Scientist: The target is a bacterial CPCC family cysteine-rich protein.

Target sequence: MGSGRRRRRGRRVSCPCCRHRTLAKRGDYVICPVCFWEDDGSDDLDRVGGPNGDLTLAQARRNYAALGACEEEFRHAVREPHPAERRGTWTRLDQ

Starting minibinder: QEKITITKLKNSPLYEFKVEKDGYTYTYYGAYDGEDVDDNYIWVPATRIAKGRLRKVNLLVPKQ

A model of the two together, with the target as the first chain:
């Protein structure tokens, strides 16, 4: 009776911009809540003309590192990743 | 500081999720249901209307 209901976990995939596990699936045109990149499934660093307009993935990654969002416009819309959304623990935070 | 205000819409299965941060308010709509994140939170598939388009996001929302 209750099999398979809302217990699905661990199926989260990484946003190509912030790399946190904030997407259910690539290519669904869902905005990552942590960096606000809209994911059309492309991993092309230089692509323009998608849902993010003239913003390339390469620039979005630089913006996230500097500002905490893929563009300055979204600095107040984003949030920190939840611990369950973070990548694994091998991030070199102690360097 | 981030706050979320959750309001059930009248005559609708949808909820309004107002997310406030740094004096800004962002409003999203969705059913209060979704994939588990952990024991306390779910992802709610929600939408925001921006620039005349529906924009999809998975909101991090406390479980009821």
């Amino acid at each position: 009776m209750g099999s398979g209901r809302r217990r699905r976990r661990g199926r989260r995939v990484s946003c190509p911009c912030c790399r946190h596990r904030t997407l259910a699936k690539r290519g669904d045109y869902v905005i990552c809540p942590v960096c606000f990149w809209e994911d059309d499934g492309s991993d092309d660093l230089d692509r323009v003309g998608g849902p993010n307009g003239d913003l390339t993935l390469a620039q979005a990654r630089r913006n996230y590192a500097a500002l905490g969002a893929c563009e300055e416009e979204f600095r107040h819309a984003v949030r920190e990743p939840h611990p369950a959304e973070r990548r694994g623990t091998w991030t070199r935070l102690d360097q | 500081q981030e706050k979320i205000t959750i309001t059930k819409l009248k005559n609708s299965p949808l909820y309004e999720f107002k997310v406030e941060k740094d004096g800004y308010t962002y409003t999203y709509y969705g059913a209060y249901d979704g994939e588990d994140v952990d024991d306390n939170y779910i992802w709610v598939p929600a939408t925001r209307i921006a620039k005349g388009r529906l924009r999809k996001v998975n909101l991090l929302v406390p479980k009821q």

All structures and binding changes here are computed predictions, not laboratory measurements.

The first candidate is p.Asp36Gly, at a binder loop aspartate that rests against target Arg9. What would you expect?

Colleague: Expect weaker binding, likely, so we keep the starting design. Glycine only grazes target Gly10 and Arg12. It may hurt by removing a negative charge beside this arginine-rich stretch, or by loosening the loop.

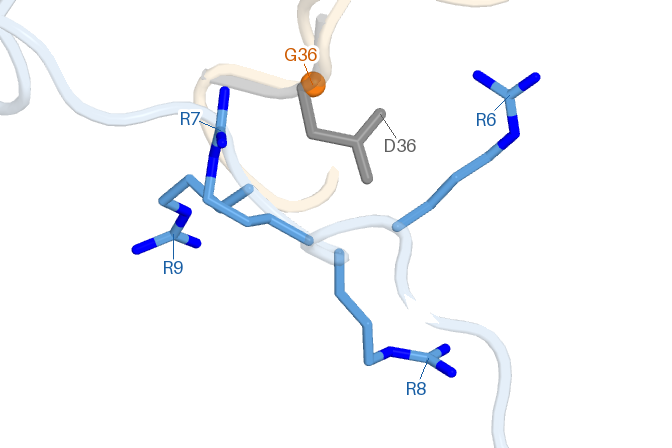
The p.Asp36Gly site, with the old side chain gray, the new residue orange, and target Arg6 through Arg9 blue. These views use one predicted model apiece and draw its polar contacts as dashes; the description keeps to bonds found in a majority of the models.

Scientist: Binder Asp22, in another loop, lies against target His76 and hydrogen-bonds to it. Is the target predicted to be bound less tightly after p.Asp22Asn?

Colleague: Yes, far less tightly. The candidate has no reliable placement on the target, so its contacts are unknown. Asparagine is similar in shape but neutral, which suggests the charge matters.

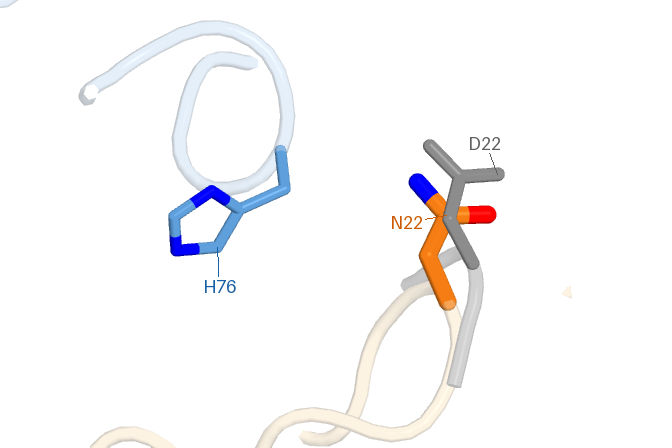
The p.Asp22Asn mutation beside target His76.

Scientist: Binder loop residue Val37 touches target His82. Is p.Val37Leu predicted to be the better binder?

Colleague: Yes, predicted better, and it becomes the working design. Leucine keeps target His82 and also reaches Ala84 and Glu85, so its extra length probably improves the fit. Elsewhere, binder Asp38 loses its hydrogen bond to target His82, and binder Trp43 trades target Thr22 and Leu23 for Gly10.

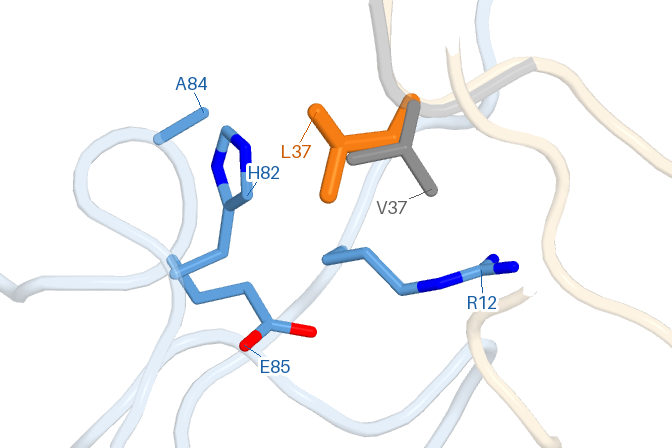
The p.Val37Leu mutation with target Arg12, His82, Ala84 and Glu85.

Scientist: Back at binder Asp22, the partner of target His76, what does p.Asp22Leu do to predicted affinity?

Colleague: It reduces predicted affinity sharply. Leucine still leans on the histidine, but its hydrocarbon side chain cannot hydrogen-bond. Contact alone seems insufficient here.

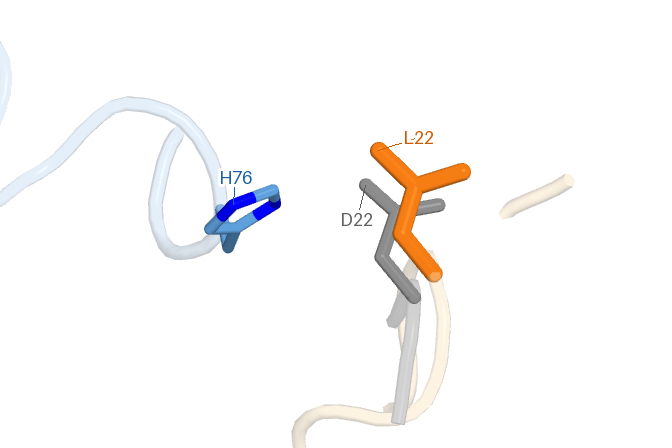
The p.Asp22Leu mutation beside target His76.

Scientist: And does p.Asp22Gln, replacing that same aspartate, help or hurt?

Colleague: It hurts predicted binding badly, even though glutamine hydrogen-bonds to target His76. The snug contact with that histidine goes, as do the links from binder Asp36 and Trp43 to target Gly10 and from binder Asp39 to target Arg9. All three replacements are neutral, so I infer that this spot favors a short, negatively charged side chain.

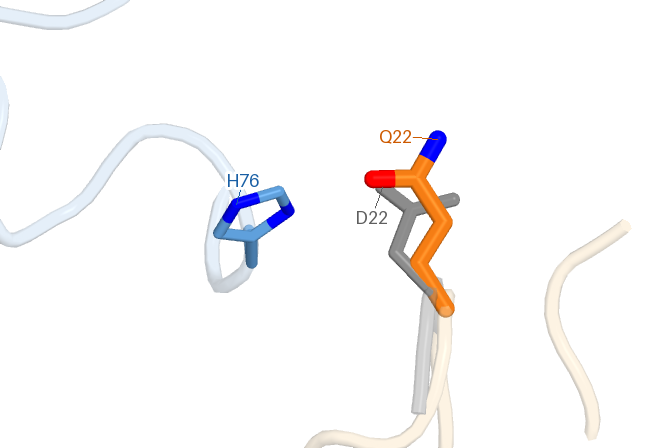
The p.Asp22Gln mutation beside target His76.

Scientist: Binder loop residue Asp39 forms a salt bridge with target Arg9 in the working design. Is p.Asp39Tyr predicted to strengthen or weaken binding?

Colleague: It is predicted to weaken it greatly, so aspartate stays. Tyrosine finds no lasting contact with the target, and a neutral ring is probably a poor substitute for a carboxylate paired with arginine.

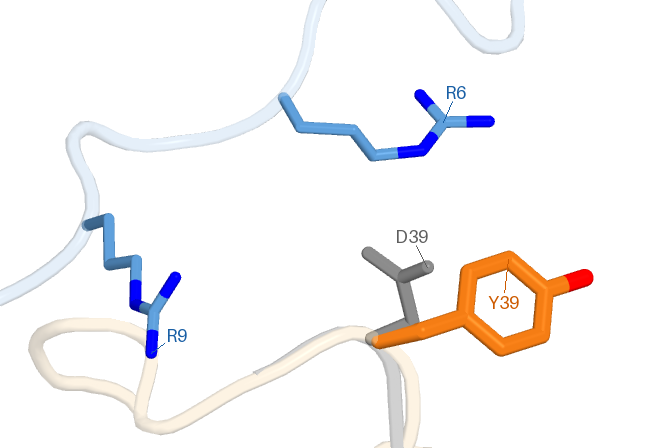
The p.Asp39Tyr mutation with target Arg6 and Arg9.

Scientist: Binder Tyr32, in a loop, has no consistent target contact. Binder Trp43, on strand 4, touches target Gly10, Arg12 and Glu85, hydrogen-bonding to the glutamate. What would you expect from p.Tyr32Phe/p.Trp43Tyr?

Colleague: Expect stronger binding, probably, and both mutations join the working design. Binder Phe32 still has no regular partner, while Tyr43 retains the contact with target Arg12 and the hydrogen bond to target Glu85. The smaller polar ring may fit more easily, but neither mutation appears alone, so neither can take the credit.

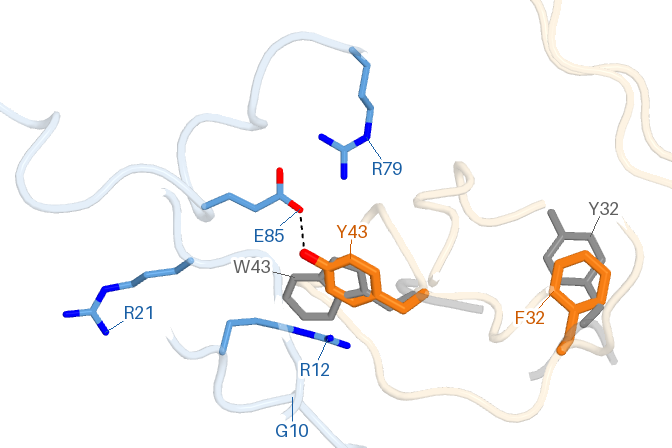
The p.Tyr32Phe/p.Trp43Tyr mutations with target Gly10, Arg12, Arg21, Arg79 and Glu85.

Scientist: Binder Ala50, also on strand 4, makes no sustained target contact. Is the target predicted to be bound less tightly after p.Ala50Leu?

Colleague: No, about equally tightly, so we keep alanine. Leucine does reach target Phe74, a chemically reasonable partner, but an added hydrophobic contact need not improve the prediction.

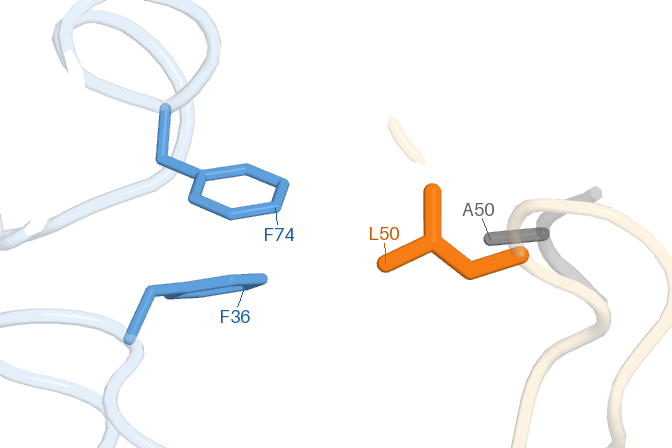
The p.Ala50Leu mutation with target Phe36 and Phe74.

Scientist: Binder Tyr24, on strand 3, sits against target His76. Is p.Tyr24Arg predicted to be the better binder?

Colleague: No, predicted much worse. Arginine still touches the histidine, but binder Asp36 loses its backbone hydrogen bond with target Arg8, and binder Lys51 its salt bridge with target Glu73. A ring may support this site better than a flexible, positive chain, though the local contacts don't explain the drop.

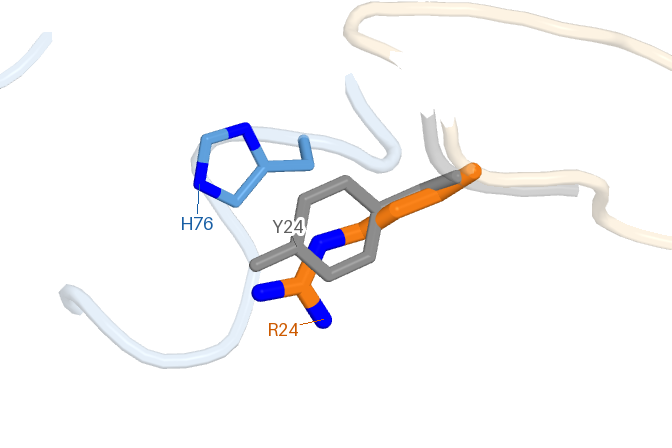
The p.Tyr24Arg mutation beside target His76.

Scientist: Binder loop residue Asp38 now only brushes target Arg9 and His82. What does p.Asp38His do to predicted affinity?

Colleague: It reduces predicted affinity greatly. Histidine finds no stable partner and the binder shifts, with its Glu35, Asp36 and Lys51 losing interactions with target Gly10, Arg8 and Glu73, respectively. The aspartate's charge may help position the loop near the target's arginines despite little direct contact.

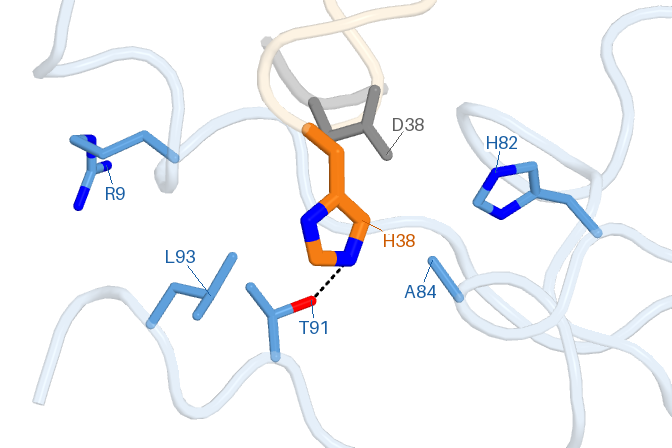
The p.Asp38His mutation with target Arg9, His82, Ala84, Thr91 and Leu93.

Scientist: Returning to binder Asp39 and its salt bridge with target Arg9, does p.Asp39Met help or hurt?

Colleague: It hurts predicted binding severely, and no trustworthy arrangement of the complex emerges. Since flexible methionine and aromatic tyrosine both fare poorly, the lost charge is the likeliest shared cause.

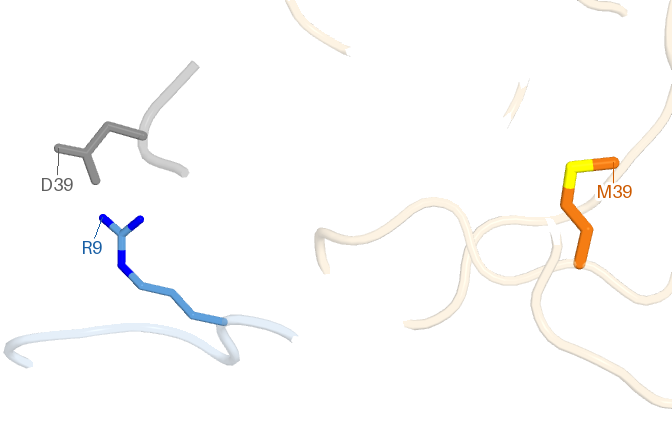
The p.Asp39Met candidate laid onto the earlier design's pose, with target Arg9.

Scientist: Binder Tyr26, on strand 3, contacts target His76 and Ala77. Is p.Tyr26His predicted to strengthen or weaken binding?

Colleague: Neither; predicted binding stays about the same, and tyrosine remains. Histidine keeps only target Ala77. Binder Lys21 gains a hydrogen bond to the backbone of target Arg75, while binder Asp36 loses its backbone bond with target Arg8. These changes may roughly cancel.

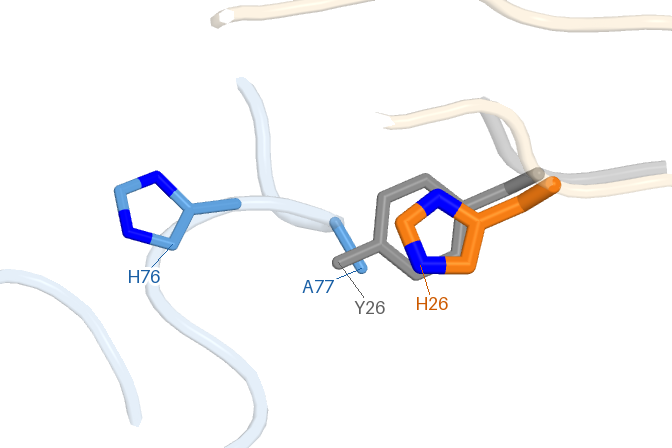
The p.Tyr26His mutation with target His76 and Ala77.

Scientist: Binder Leu60, on strand 5, nestles against target Arg79 and His82. What would you expect from p.Leu60Tyr?

Colleague: Expect much weaker binding, likely. The modelled complex is too uncertain to read contacts from, so I can only suggest that tyrosine is too bulky or too polar for leucine's place.

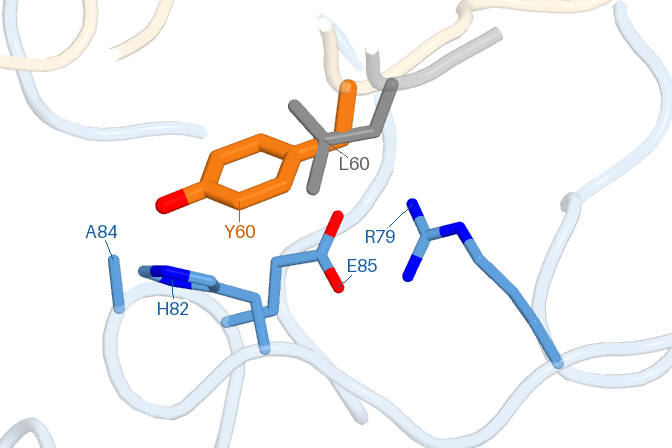
The p.Leu60Tyr mutation with target Arg79, His82, Ala84 and Glu85.

Scientist: Take that leucine together with binder Asp36, whose backbone hydrogen-bonds to that of target Arg8. Is the target predicted to be bound less tightly after p.Asp36Arg/p.Leu60Gln?

Colleague: Yes, far less tightly, with no dependable placement, so neither is kept. Arginine could be repelled by the target's arginines, and glutamine could spoil a nonpolar contact. This candidate cannot separate those effects.

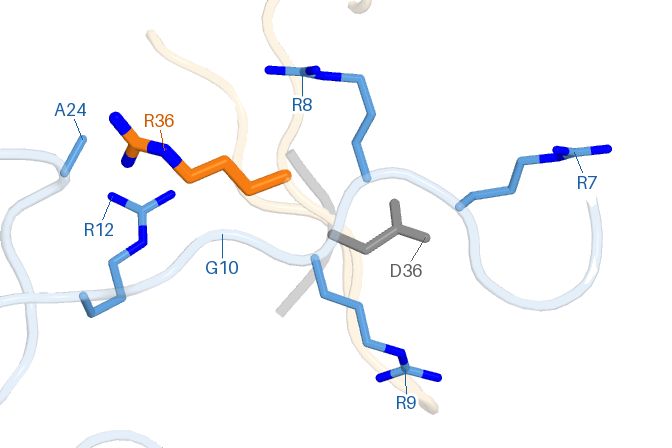
The p.Asp36Arg mutation laid onto the earlier design's pose, with target Arg7 through Gly10, Arg12 and Ala24.

Scientist: Binder Glu2, in a loop at the start of the chain, just skims target Arg79. Is p.Glu2Gln predicted to be the better binder?

Colleague: Yes, predicted better, and it enters the working design. Glutamine settles against target Arg79 and hydrogen-bonds to the backbone of target Ala77 and Val78. Unlike a carboxylate, its amide can donate hydrogen bonds to backbone carbonyls, which may explain the gain. That comes despite binder Glu35 losing contact with target Gly10, and binder Asp36 its backbone bond with target Arg8.

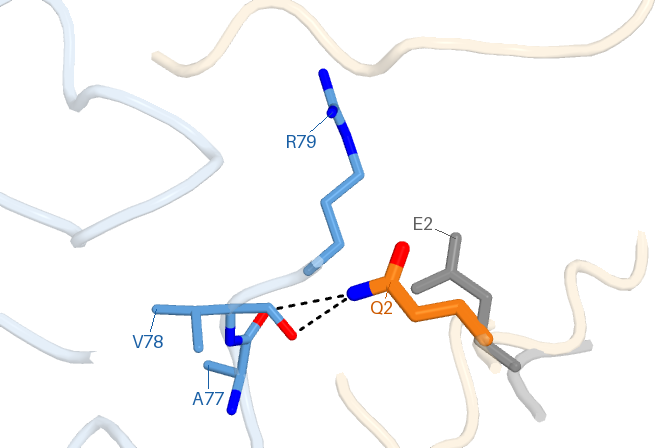
The p.Glu2Gln mutation with target Ala77, Val78 and Arg79.

Scientist: Binder Arg48, on strand 4, has no persistent target contact. What does p.Arg48Leu do to predicted affinity?

Colleague: It raises predicted affinity, so the working design takes it too. Leucine meets target Phe36, whose nonpolar ring probably suits it better than a charged arginine. Nearby, binder Ala50 now touches target Phe74, and binder Lys51 gains a salt bridge with target Glu71 and rests on target Glu73.

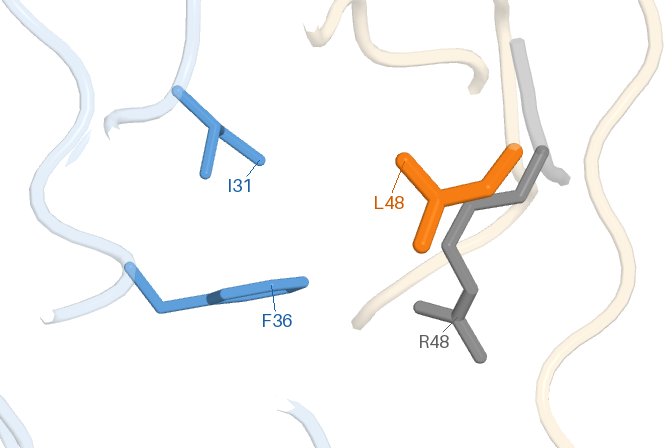
The p.Arg48Leu mutation with target Ile31 and Phe36.

Scientist: Binder Lys21, on strand 2, hydrogen-bonds to the backbone of target Val78. Does p.Lys21Ile help or hurt?

Colleague: Neither, by the prediction, and lysine stays. Isoleucine makes only glancing contact with target His76, Ala77 and Val78, so the lysine's hydrogen bond appears dispensable.

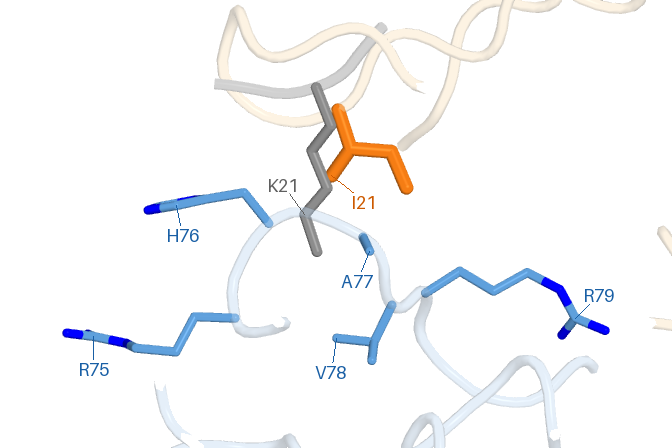
The p.Lys21Ile mutation with target Arg75 through Arg79.

Scientist: Binder Leu37 lies against target His82 and Ala84. Is p.Leu37Thr predicted to strengthen or weaken binding?

Colleague: It is predicted to weaken it greatly, so leucine stays. Threonine loses those contacts and merely grazes target Arg9. Alongside the valine result, this suggests the position needs both reach and nonpolar character.

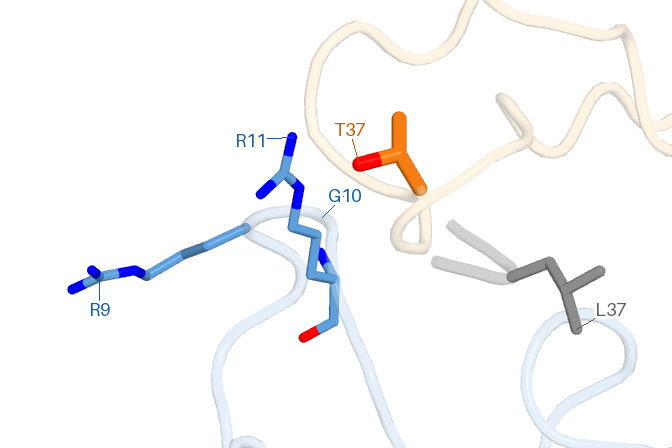
The p.Leu37Thr mutation, with the old binder laid onto the new pose beside target Arg9, Gly10 and Arg11.

Scientist: Which design is best overall?

Colleague: The one carrying p.Glu2Gln/p.Tyr32Phe/p.Val37Leu/p.Trp43Tyr/p.Arg48Leu. It is predicted to bind far better than the start, with a confidently modelled interface.

Its sequence: QQKITITKLKNSPLYEFKVEKDGYTYTYYGAFDGEDLDDNYIYVPATLIAKGRLRKVNLLVPKQ

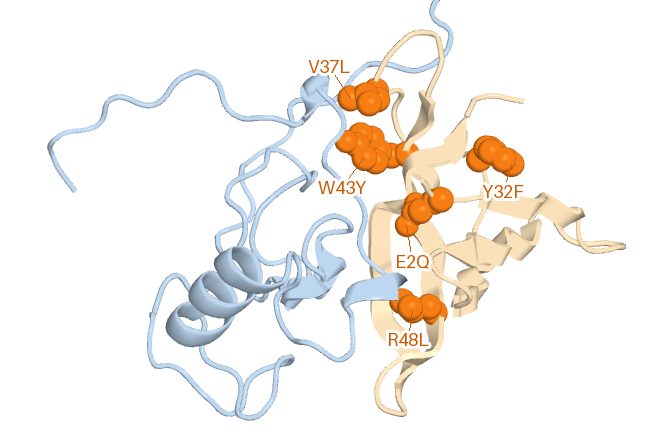
The whole final complex, with the target pale blue, the binder pale orange, and side chains that differ from the start as orange spheres.

Scientist: So what does this target want from a binder?

Colleague: Around target His76, the predictions favor aspartate at binder position 22 and tyrosine at 24, with tyrosine or histidine at 26. Around target His82, they favor leucines at binder positions 37 and 60. They also favor binder Leu48 against target Phe36, and the neutral amide of binder Gln2 at the backbone of target Val78. Binder Tyr43 supplies a polar ring for target Arg12 and Glu85, though its benefit is seen only together with binder Phe32.

On strand 5, binder Arg53 and Arg55 pair with target Glu38, and binder Lys56 bonds backbone to backbone with target Ile31, but no candidate probes their importance.

The predictions disfavor replacing the binder's aspartates at 22, 36, 38 and 39. The last three lack steady contacts in the best design, but may complement the target's arginine-rich stretch. They also argue against arginine at binder position 24, threonine at 37 and tyrosine at 60.